Researcher: The target is a histone acetyltransferase from Streptosporangiaceae.

Target sequence: MNDLVSPQIRRGWLDDAAAVRGVFLAATADMPYLRDTEPDAGTPEWISGFLACGYSHELWVTELRGQIVAFATLSIDQLGHLFVTPGFQRQGIGTDLIVHAQRARPEGLRLHTFQRNAGACRFYERHGFTVSELDDEPGEPDVTYSWRDQPPAQ

Starting minibinder: ESDEERFKRFFDEQFEKVLEEAKPRRKLSDAYDLMYKLYRAARRYIRKLAPDDKEGRRSLSSWLGRSYLRRYAELLRALLQ

Backbone model:
Amino acid sequence: MNDLVSPQIRRGWLDDAAAVRGVFLAATADMPYLRDTEPDAGTPEWISGFLACGYSHELWVTELRGQIVAFATLSIDQLGHLFVTPGFQRQGIGTDLIVHAQRARPEGLRLHTFQRNAGACRFYERHGFTVSELDDEPGEPDVTYSWRDQPPAQ
Amino acid sequence: ESDEERFKRFFDEQFEKVLEEAKPRRKLSDAYDLMYKLYRAARRYIRKLAPDDKEGRRSLSSWLGRSYLRRYAELLRALLQ
């Protein structure tokens, strides 16, 4: 048996739902505000609904040693989700997924995250995203990050 | 009328406004912006309807997540006509 250890990104489908749900629950275990706002993320019903949107709605998963350890969702020009199982963080898996999303949407990509999720904010800023909007809505302040393949012409 | 019924009616009414505003634009990225504003308004309404009911807010959030996806698909199809 060979231990070829290289994370691989592939298209995800409905059959991946249980694994995707597991990644979401593990990644948000200490972030109850994310679970409370998206309690069904990654369930079969949710995945089926997401894929049924069609038109540039894509699920991507990272496999390592036969297990799904991360996923991302793309919806036209939106990065909707990006989660990595805690035991696999800091191994470049999140970077590989965000770079994959950027390659899939070179004309522009954006996302929303809670302002209090400082780790996510720093992560996206390291990957060339810049704040394009702040929403200070009481209860759920969020921030919009935007990116495109080349910087604006000066 | 239950909180659930009131929320669902609110969401459907707001989606009709999104559909009316999105039609003359015919840009998918503009449709995304309108749907996100709808989502934020729906989140605010959930907090207003069930301020002291965490399980109720979670139940409404579950419905919102699935209904948002269904309506987004509906909007995209309407814009591609």

Modeller: All structures and outcomes here come from comparing computed predictions, not from measurements.

Researcher: The first trial makes Y32Q and R40N in the binder. Y32 hydrogen-bonds to the target's Q78 and H112, while R40 forms salt bridges with its D135, E140 and D142. What happens?

Modeller: Predicted affinity decreases. Q32 hydrogen-bonds to target S75 and D77, but N40 only grazes D142. A short, neutral amide probably cannot replace arginine among these acids.

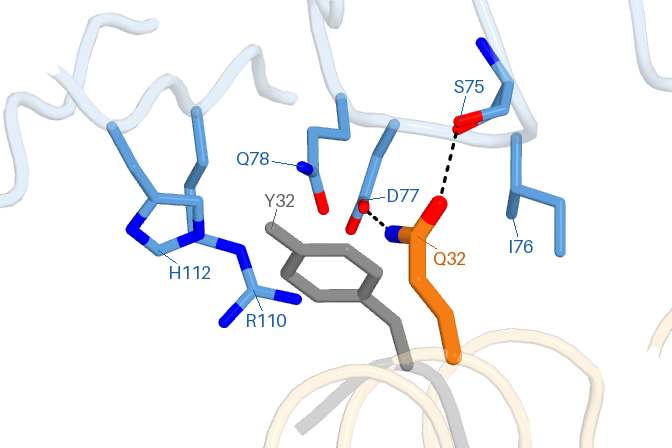
Y32Q, with the old side chain gray, the new one orange and target residues, including S75, D77 and Q78, blue. Only one of the repeated predictions is pictured each time, with dashes for its possible hydrogen bonds; the text follows the consensus of the predictions, so the two can differ.

Researcher: What about R44N and R47E? R44 rests on target E137, and R47 pairs with E137 and E140.

Modeller: Predicted affinity decreases sharply. N44 lies against target P138, and E47 has no stable partner. The acidic loop likely repels the new glutamate.

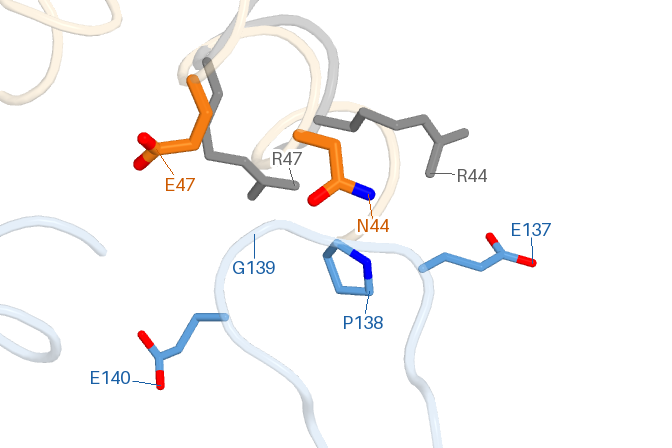
R47E and R44N beside target E137, P138 and E140.

Researcher: Next come R43K, K54R, S61A and A73M. On the target, R43 pairs with E140 and K54 with D36, while S61 touches P39 and A73 touches C53.

Modeller: These decrease predicted affinity. R54, A61 and M73 keep those partners, but K43 touches only target T37. The lost salt bridge may contribute, though no mutation is isolated.

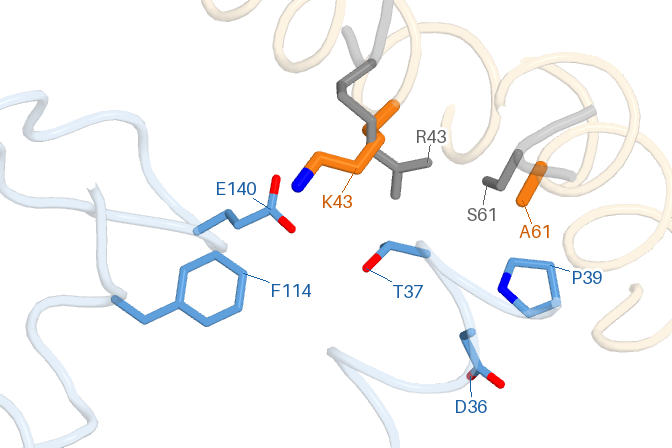
R43K and S61A near target T37, P39 and E140.

Researcher: And R47Y, L69I, A73V and R77G? R47 pairs with the target's acidic loop, L69 covers its W46, G49 and F50, A73 meets C53, and R77 grazes A52.

Modeller: There is a large decrease in predicted affinity. V73 keeps target C53, but I69 loses F50, and Y47 and G77 make no lasting contact. Lost charge and thinner packing could both matter.

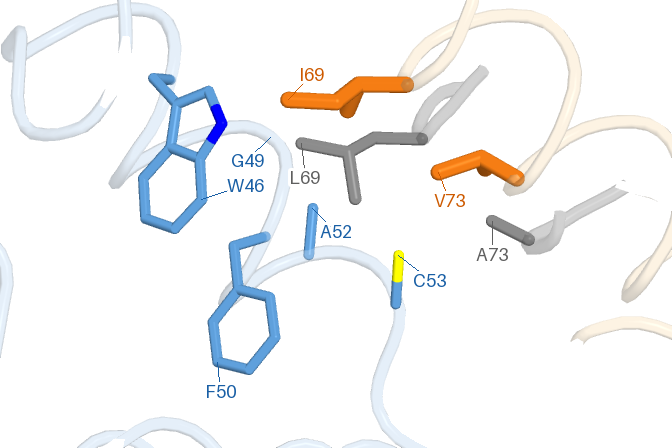
L69I and A73V facing target W46, F50 and C53.

Researcher: What do R40K and R43S do? Both arginines pair with target E140, and R40 also with D135 and D142.

Modeller: Predicted affinity decreases. K40 retains target D135 and D142, S43 skims T37, and neither reaches E140. Lysine's charge apparently cannot cover for both arginines.

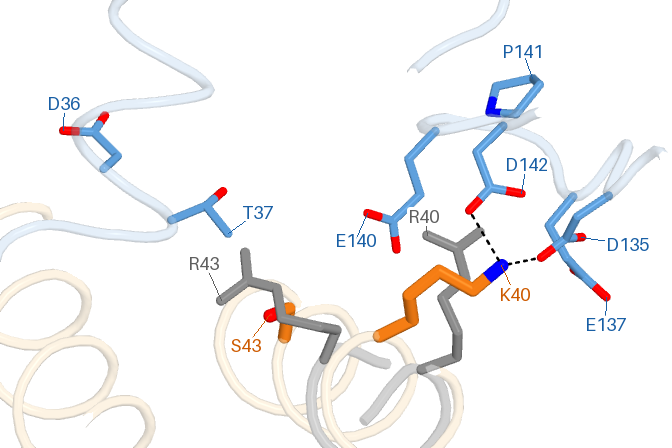
R40K and R43S with target T37, D135, E140 and D142.

Researcher: Suppose R40N accompanies A73L, changing the arginine among the target's acids and the alanine on its C53.

Modeller: Predicted affinity decreases steeply. L73 still touches target C53, but N40 hardly reaches D142, and binder R43 loses E140. Disrupted charge pairing is the likely cause.

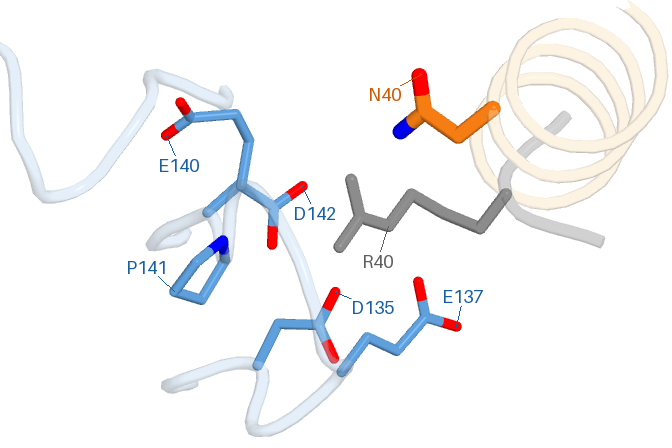
R40N near target D135, E140 and D142.

Researcher: How about G65M and L69F? G65 has no stable contact, and L69 lies on target W46, G49 and F50.

Modeller: Predicted affinity increases, making this the best design so far, and both mutations carry forward. M65 reaches target D40, E45 and W46, while F69 adds C53 to leucine's contacts. The larger nonpolar side chains probably cover this target helix better, though their shares cannot be separated.

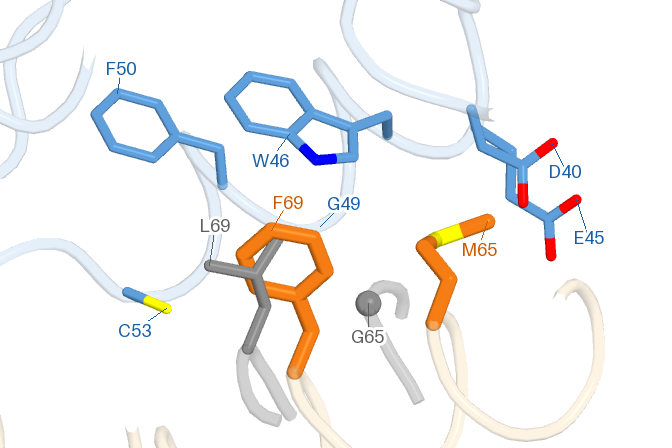
L69F and G65M against target E45, W46, F50 and C53.

Researcher: On that design, what follows from Y36N and F69V? Y36 touches target H112 and hydrogen-bonds to D142, and F69 spans the target's W46 to C53 patch.

Modeller: Predicted affinity decreases greatly. The binder cannot be placed reliably, so its new contacts are unknown. Removing both rings may weaken both contacting helices.

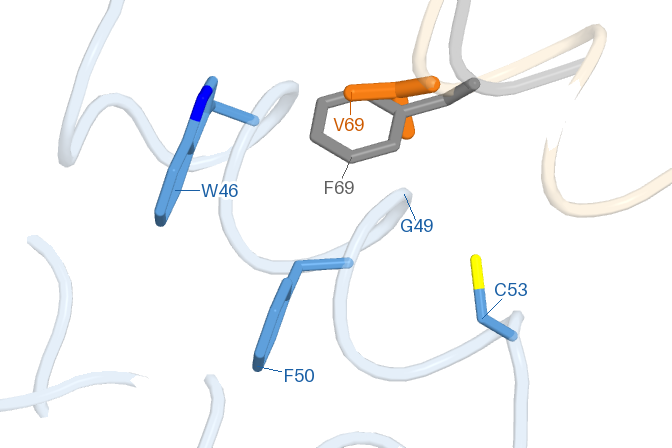
F69V with target W46, G49, F50 and C53.

Researcher: And F69V with R40N? F69 covers that same patch, while R40 now engages target D142 and the E140 backbone.

Modeller: Again predicted affinity decreases greatly, with no dependable binding arrangement to inspect. Valine may be too short for the patch, but R40N also appears in earlier losses.

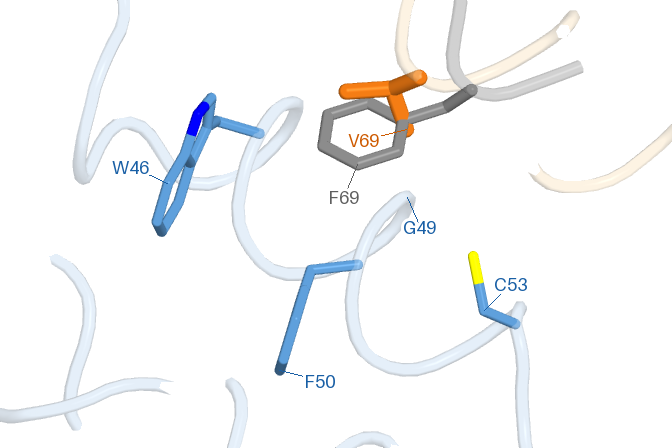
F69V beside the target helix bearing W46, F50 and C53.

Researcher: Consider S29A, Y39F, S62G and L76A. Y39 hydrogen-bonds to the target's T37 backbone. S29 lightly touches its D77 and Q78, S62 its D40, and L76 its C53, H57 and I76.

Modeller: A large decrease in predicted affinity follows. The binder shifts, A29 and F39 lack steady partners, G62 skims target P39 and D40, and A76 meets Y55. Losing tyrosine's hydroxyl and leucine's bulk may unseat it.

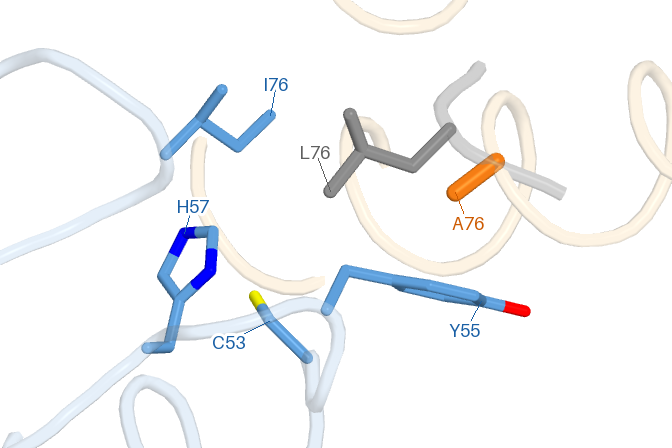
L76A among target C53, Y55, H57 and I76.

Researcher: What of Y32Q, S62T, F69Y and A73L? Y32 now rests on target S75 and Q78, S62 grazes D40, F69 covers the W46 patch, and A73 is free.

Modeller: Predicted affinity decreases. Q32 and T62 gain hydrogen bonds and L73 reaches target C53, but Y69 loses W46 and C53. A hydroxyl may suit that nonpolar surface poorly.

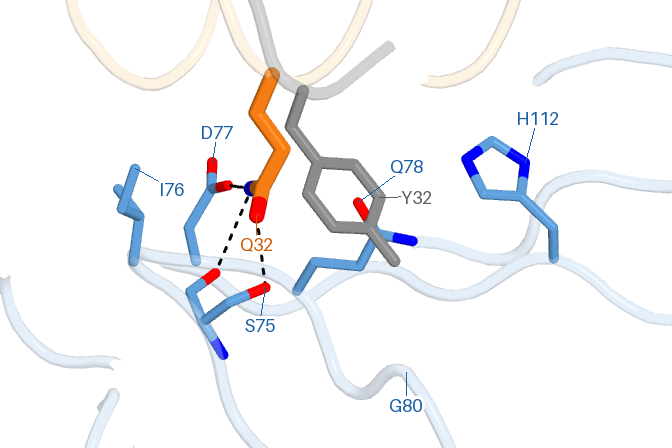
Y32Q near target S75, D77 and Q78.

Researcher: Take S29A, R44N, A73W and L80I. S29 skims target D77 and Q78, R44 pairs with E137, A73 is free, and L80 touches Y55.

Modeller: Together they decrease predicted affinity. I80 keeps target Y55, while A29, N44 and W73 make only glancing contacts. The missing E137 salt bridge is a plausible cost.

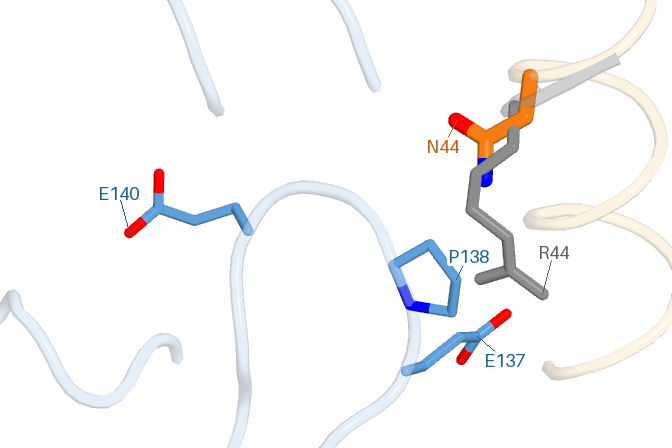
R44N by target E137, P138 and E140.

Researcher: And Y32L, Y36N, A73L and L80P? Y32 contacts target S75 and Q78, Y36 contacts H112 and D142, L80 contacts Y55, and A73 has no partner.

Modeller: Predicted affinity decreases markedly, and the binder moves. L32 keeps its neighbors and L73 brushes target C53, but N36 turns to Q78 and P80 loses Y55. Asparagine is probably too short for D142, and proline may fray the helix end.

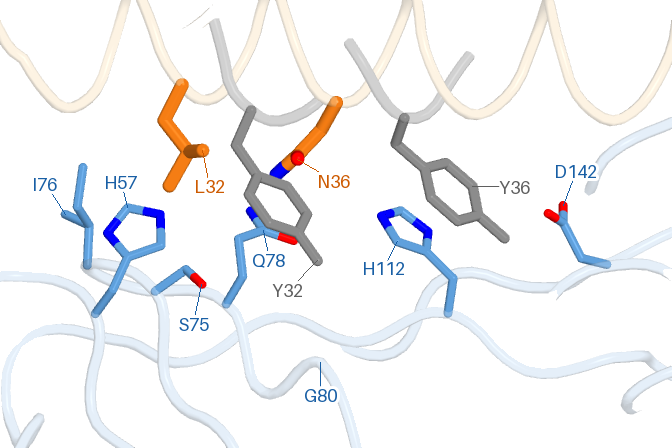
Y32L and Y36N with target I76, Q78, H112 and D142.

Researcher: How do D33S, S61P, F69Y and L80E fare? D33 bonds with target Q78, R110 and H112, S61 skims P39 and D40, F69 covers the W46 patch, and L80 meets Y55.

Modeller: The decrease in predicted affinity is large. S33 keeps only target Q78 and P61 grazes D40, though Y69 retains the patch and E80 hydrogen-bonds to Y55. The lost R110 salt bridge and a proline within a helix are both suspects.

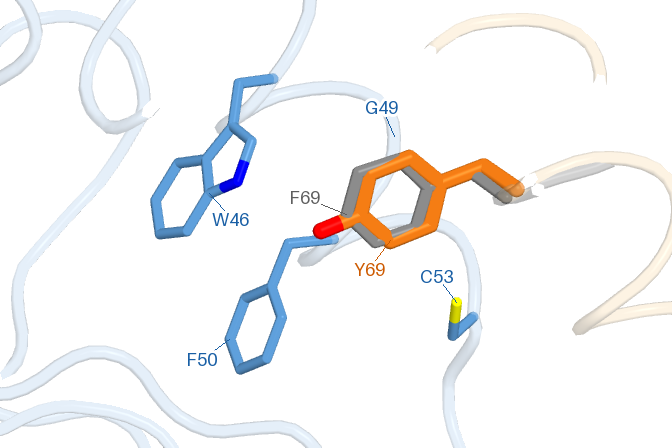
F69Y against target W46, G49, F50 and C53.

Researcher: Next are R40Y, S62V, Y72T and L80F. R40 pairs with target D142, S62 grazes D40, Y72 contacts C53 and H57, and L80 touches Y55.

Modeller: Predicted affinity decreases. The binder repositions, with Y40 on target H112, V62 on P39 and D40, T72 on C53 alone and F80 on Y55. Packing seemingly cannot repay the lost bonds to D142 and H57.

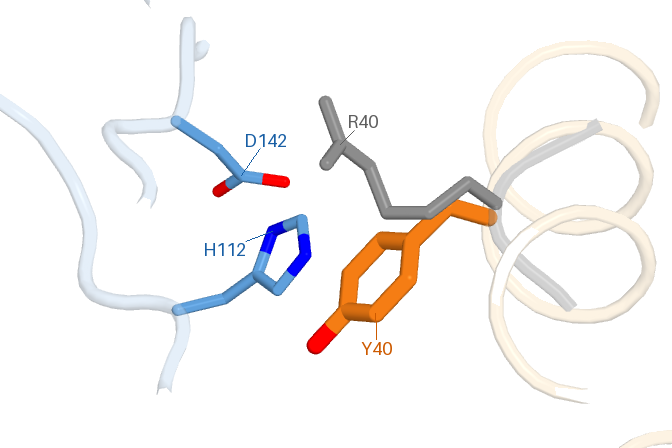
R40Y near target H112 and D142, with the old binder overlaid on the new pose.

Researcher: What about Y32A, S61E, M65L and L80I? Y32 touches target S75 and Q78, S61 skims P39 and D40, M65 covers D40, E45 and W46, and L80 meets Y55.

Modeller: Predicted affinity is essentially unchanged, so these are not kept. A32 touches target I76 and Q78, and the others retain their partners. This suggests that binder position 32 needs no ring and 65 accepts leucine.

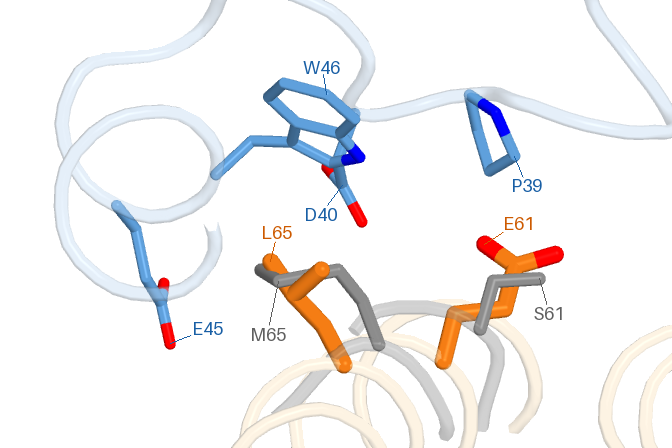
M65L and S61E beside target P39, D40, E45 and W46.

Researcher: And S29P, Y32M, Y36L and K37R? S29 and Y32 sit by target Q78, Y36 engages H112 and D142, and K37 pairs with E133.

Modeller: Predicted affinity decreases strongly, and the binder is displaced. P29 skims target D77, M32 touches S75 and I76, L36 keeps H112 without D142, and R37 has no stable partner. Lost polar contacts or helix strain from proline could be responsible.

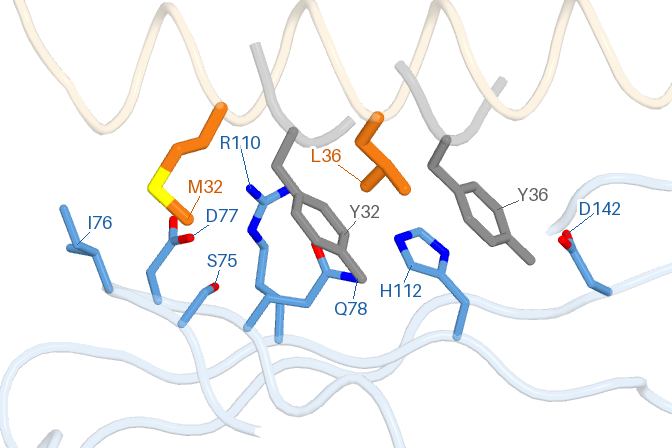
Y32M and Y36L near target S75, I76, H112 and D142.

Researcher: Consider R26K, S62F, R77K and L80M. Neither arginine has a steady contact, S62 grazes target D40, and L80 rests on Y55.

Modeller: This set increases predicted affinity and carries forward. F62 lies against target E45, M80 keeps Y55, K77 brushes it, and K26 stays free. Binder R43 also gains a salt bridge to target D36. The ring may help by covering glutamate's nonpolar stem, but its effect is not isolated.

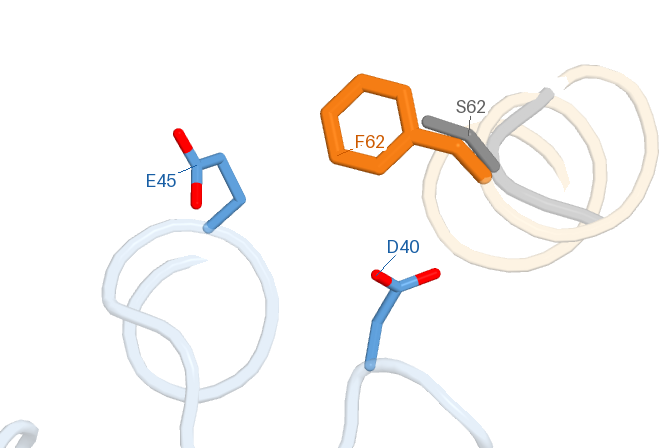
S62F with target D40 and E45.

Researcher: What do Y32V, Y36R, Y72K and M80A do? Y32 touches target S75 and Q78, Y36 engages H112 and D142, Y72 contacts C53 and H57, and M80 meets Y55.

Modeller: Predicted affinity increases, and these are kept too. R36 hydrogen-bonds to target H112 and forms a salt bridge with D142. V32 sits on target I76 and Q78, K72 and A80 retain their partners, and binder L28 gains Y55. Added positive charge plausibly suits this acidic surface, though the gain belongs to the whole set.

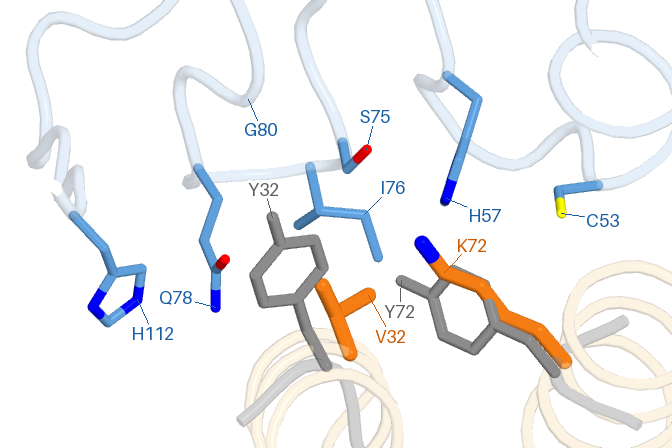
Y72K and Y32V among target C53, H57, I76 and Q78.

Researcher: Which design is best overall?

Modeller: That one, with predicted affinity far above the start. It carries R26K, Y32V, Y36R, S62F, G65M, L69F, Y72K, R77K and L80A.

Final sequence: ESDEERFKRFFDEQFEKVLEEAKPRKKLSDAVDLMRKLYRAARRYIRKLAPDDKEGRRSLSFWLMRSYFRRKAELLKALAQ

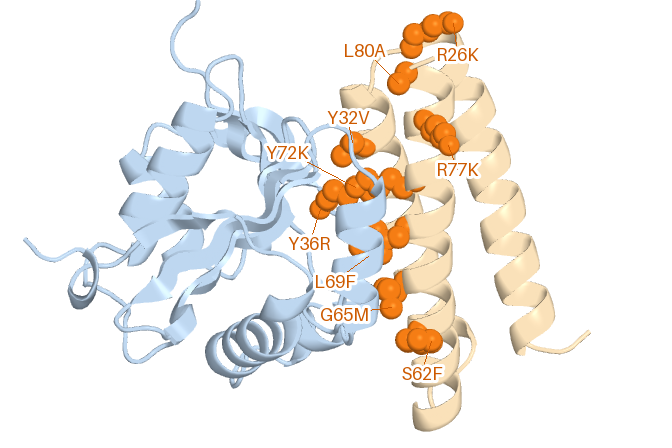
The whole final complex, with the target pale blue, the binder pale orange and side chains that differ from the start as orange spheres.

Researcher: What does this target want from a binder?

Modeller: On the binder's second helix, the predictions favor arginines: 36 and 40 for target D142 and D135, 44 for E137, and 43 and 47 for D36. They also favor keeping binder D33 opposite target R110, and Y39 at the T37 backbone.

On the third helix, they favor large nonpolar side chains over the target's E45 to C53 stretch: phenylalanine at 62 and 69, and methionine or perhaps leucine at 65. Binder position 72 seems to need length and a hydrogen bond to target H57. Binder L28 and L76 cover target Y55, while positions 32 and 80 tolerate small side chains.

The predictions disfavor shortening those arginines or reversing their charge, asparagine or leucine at 36, valine or tyrosine at 69, and prolines in helices. Since every trial combines mutations, each preference remains an inference.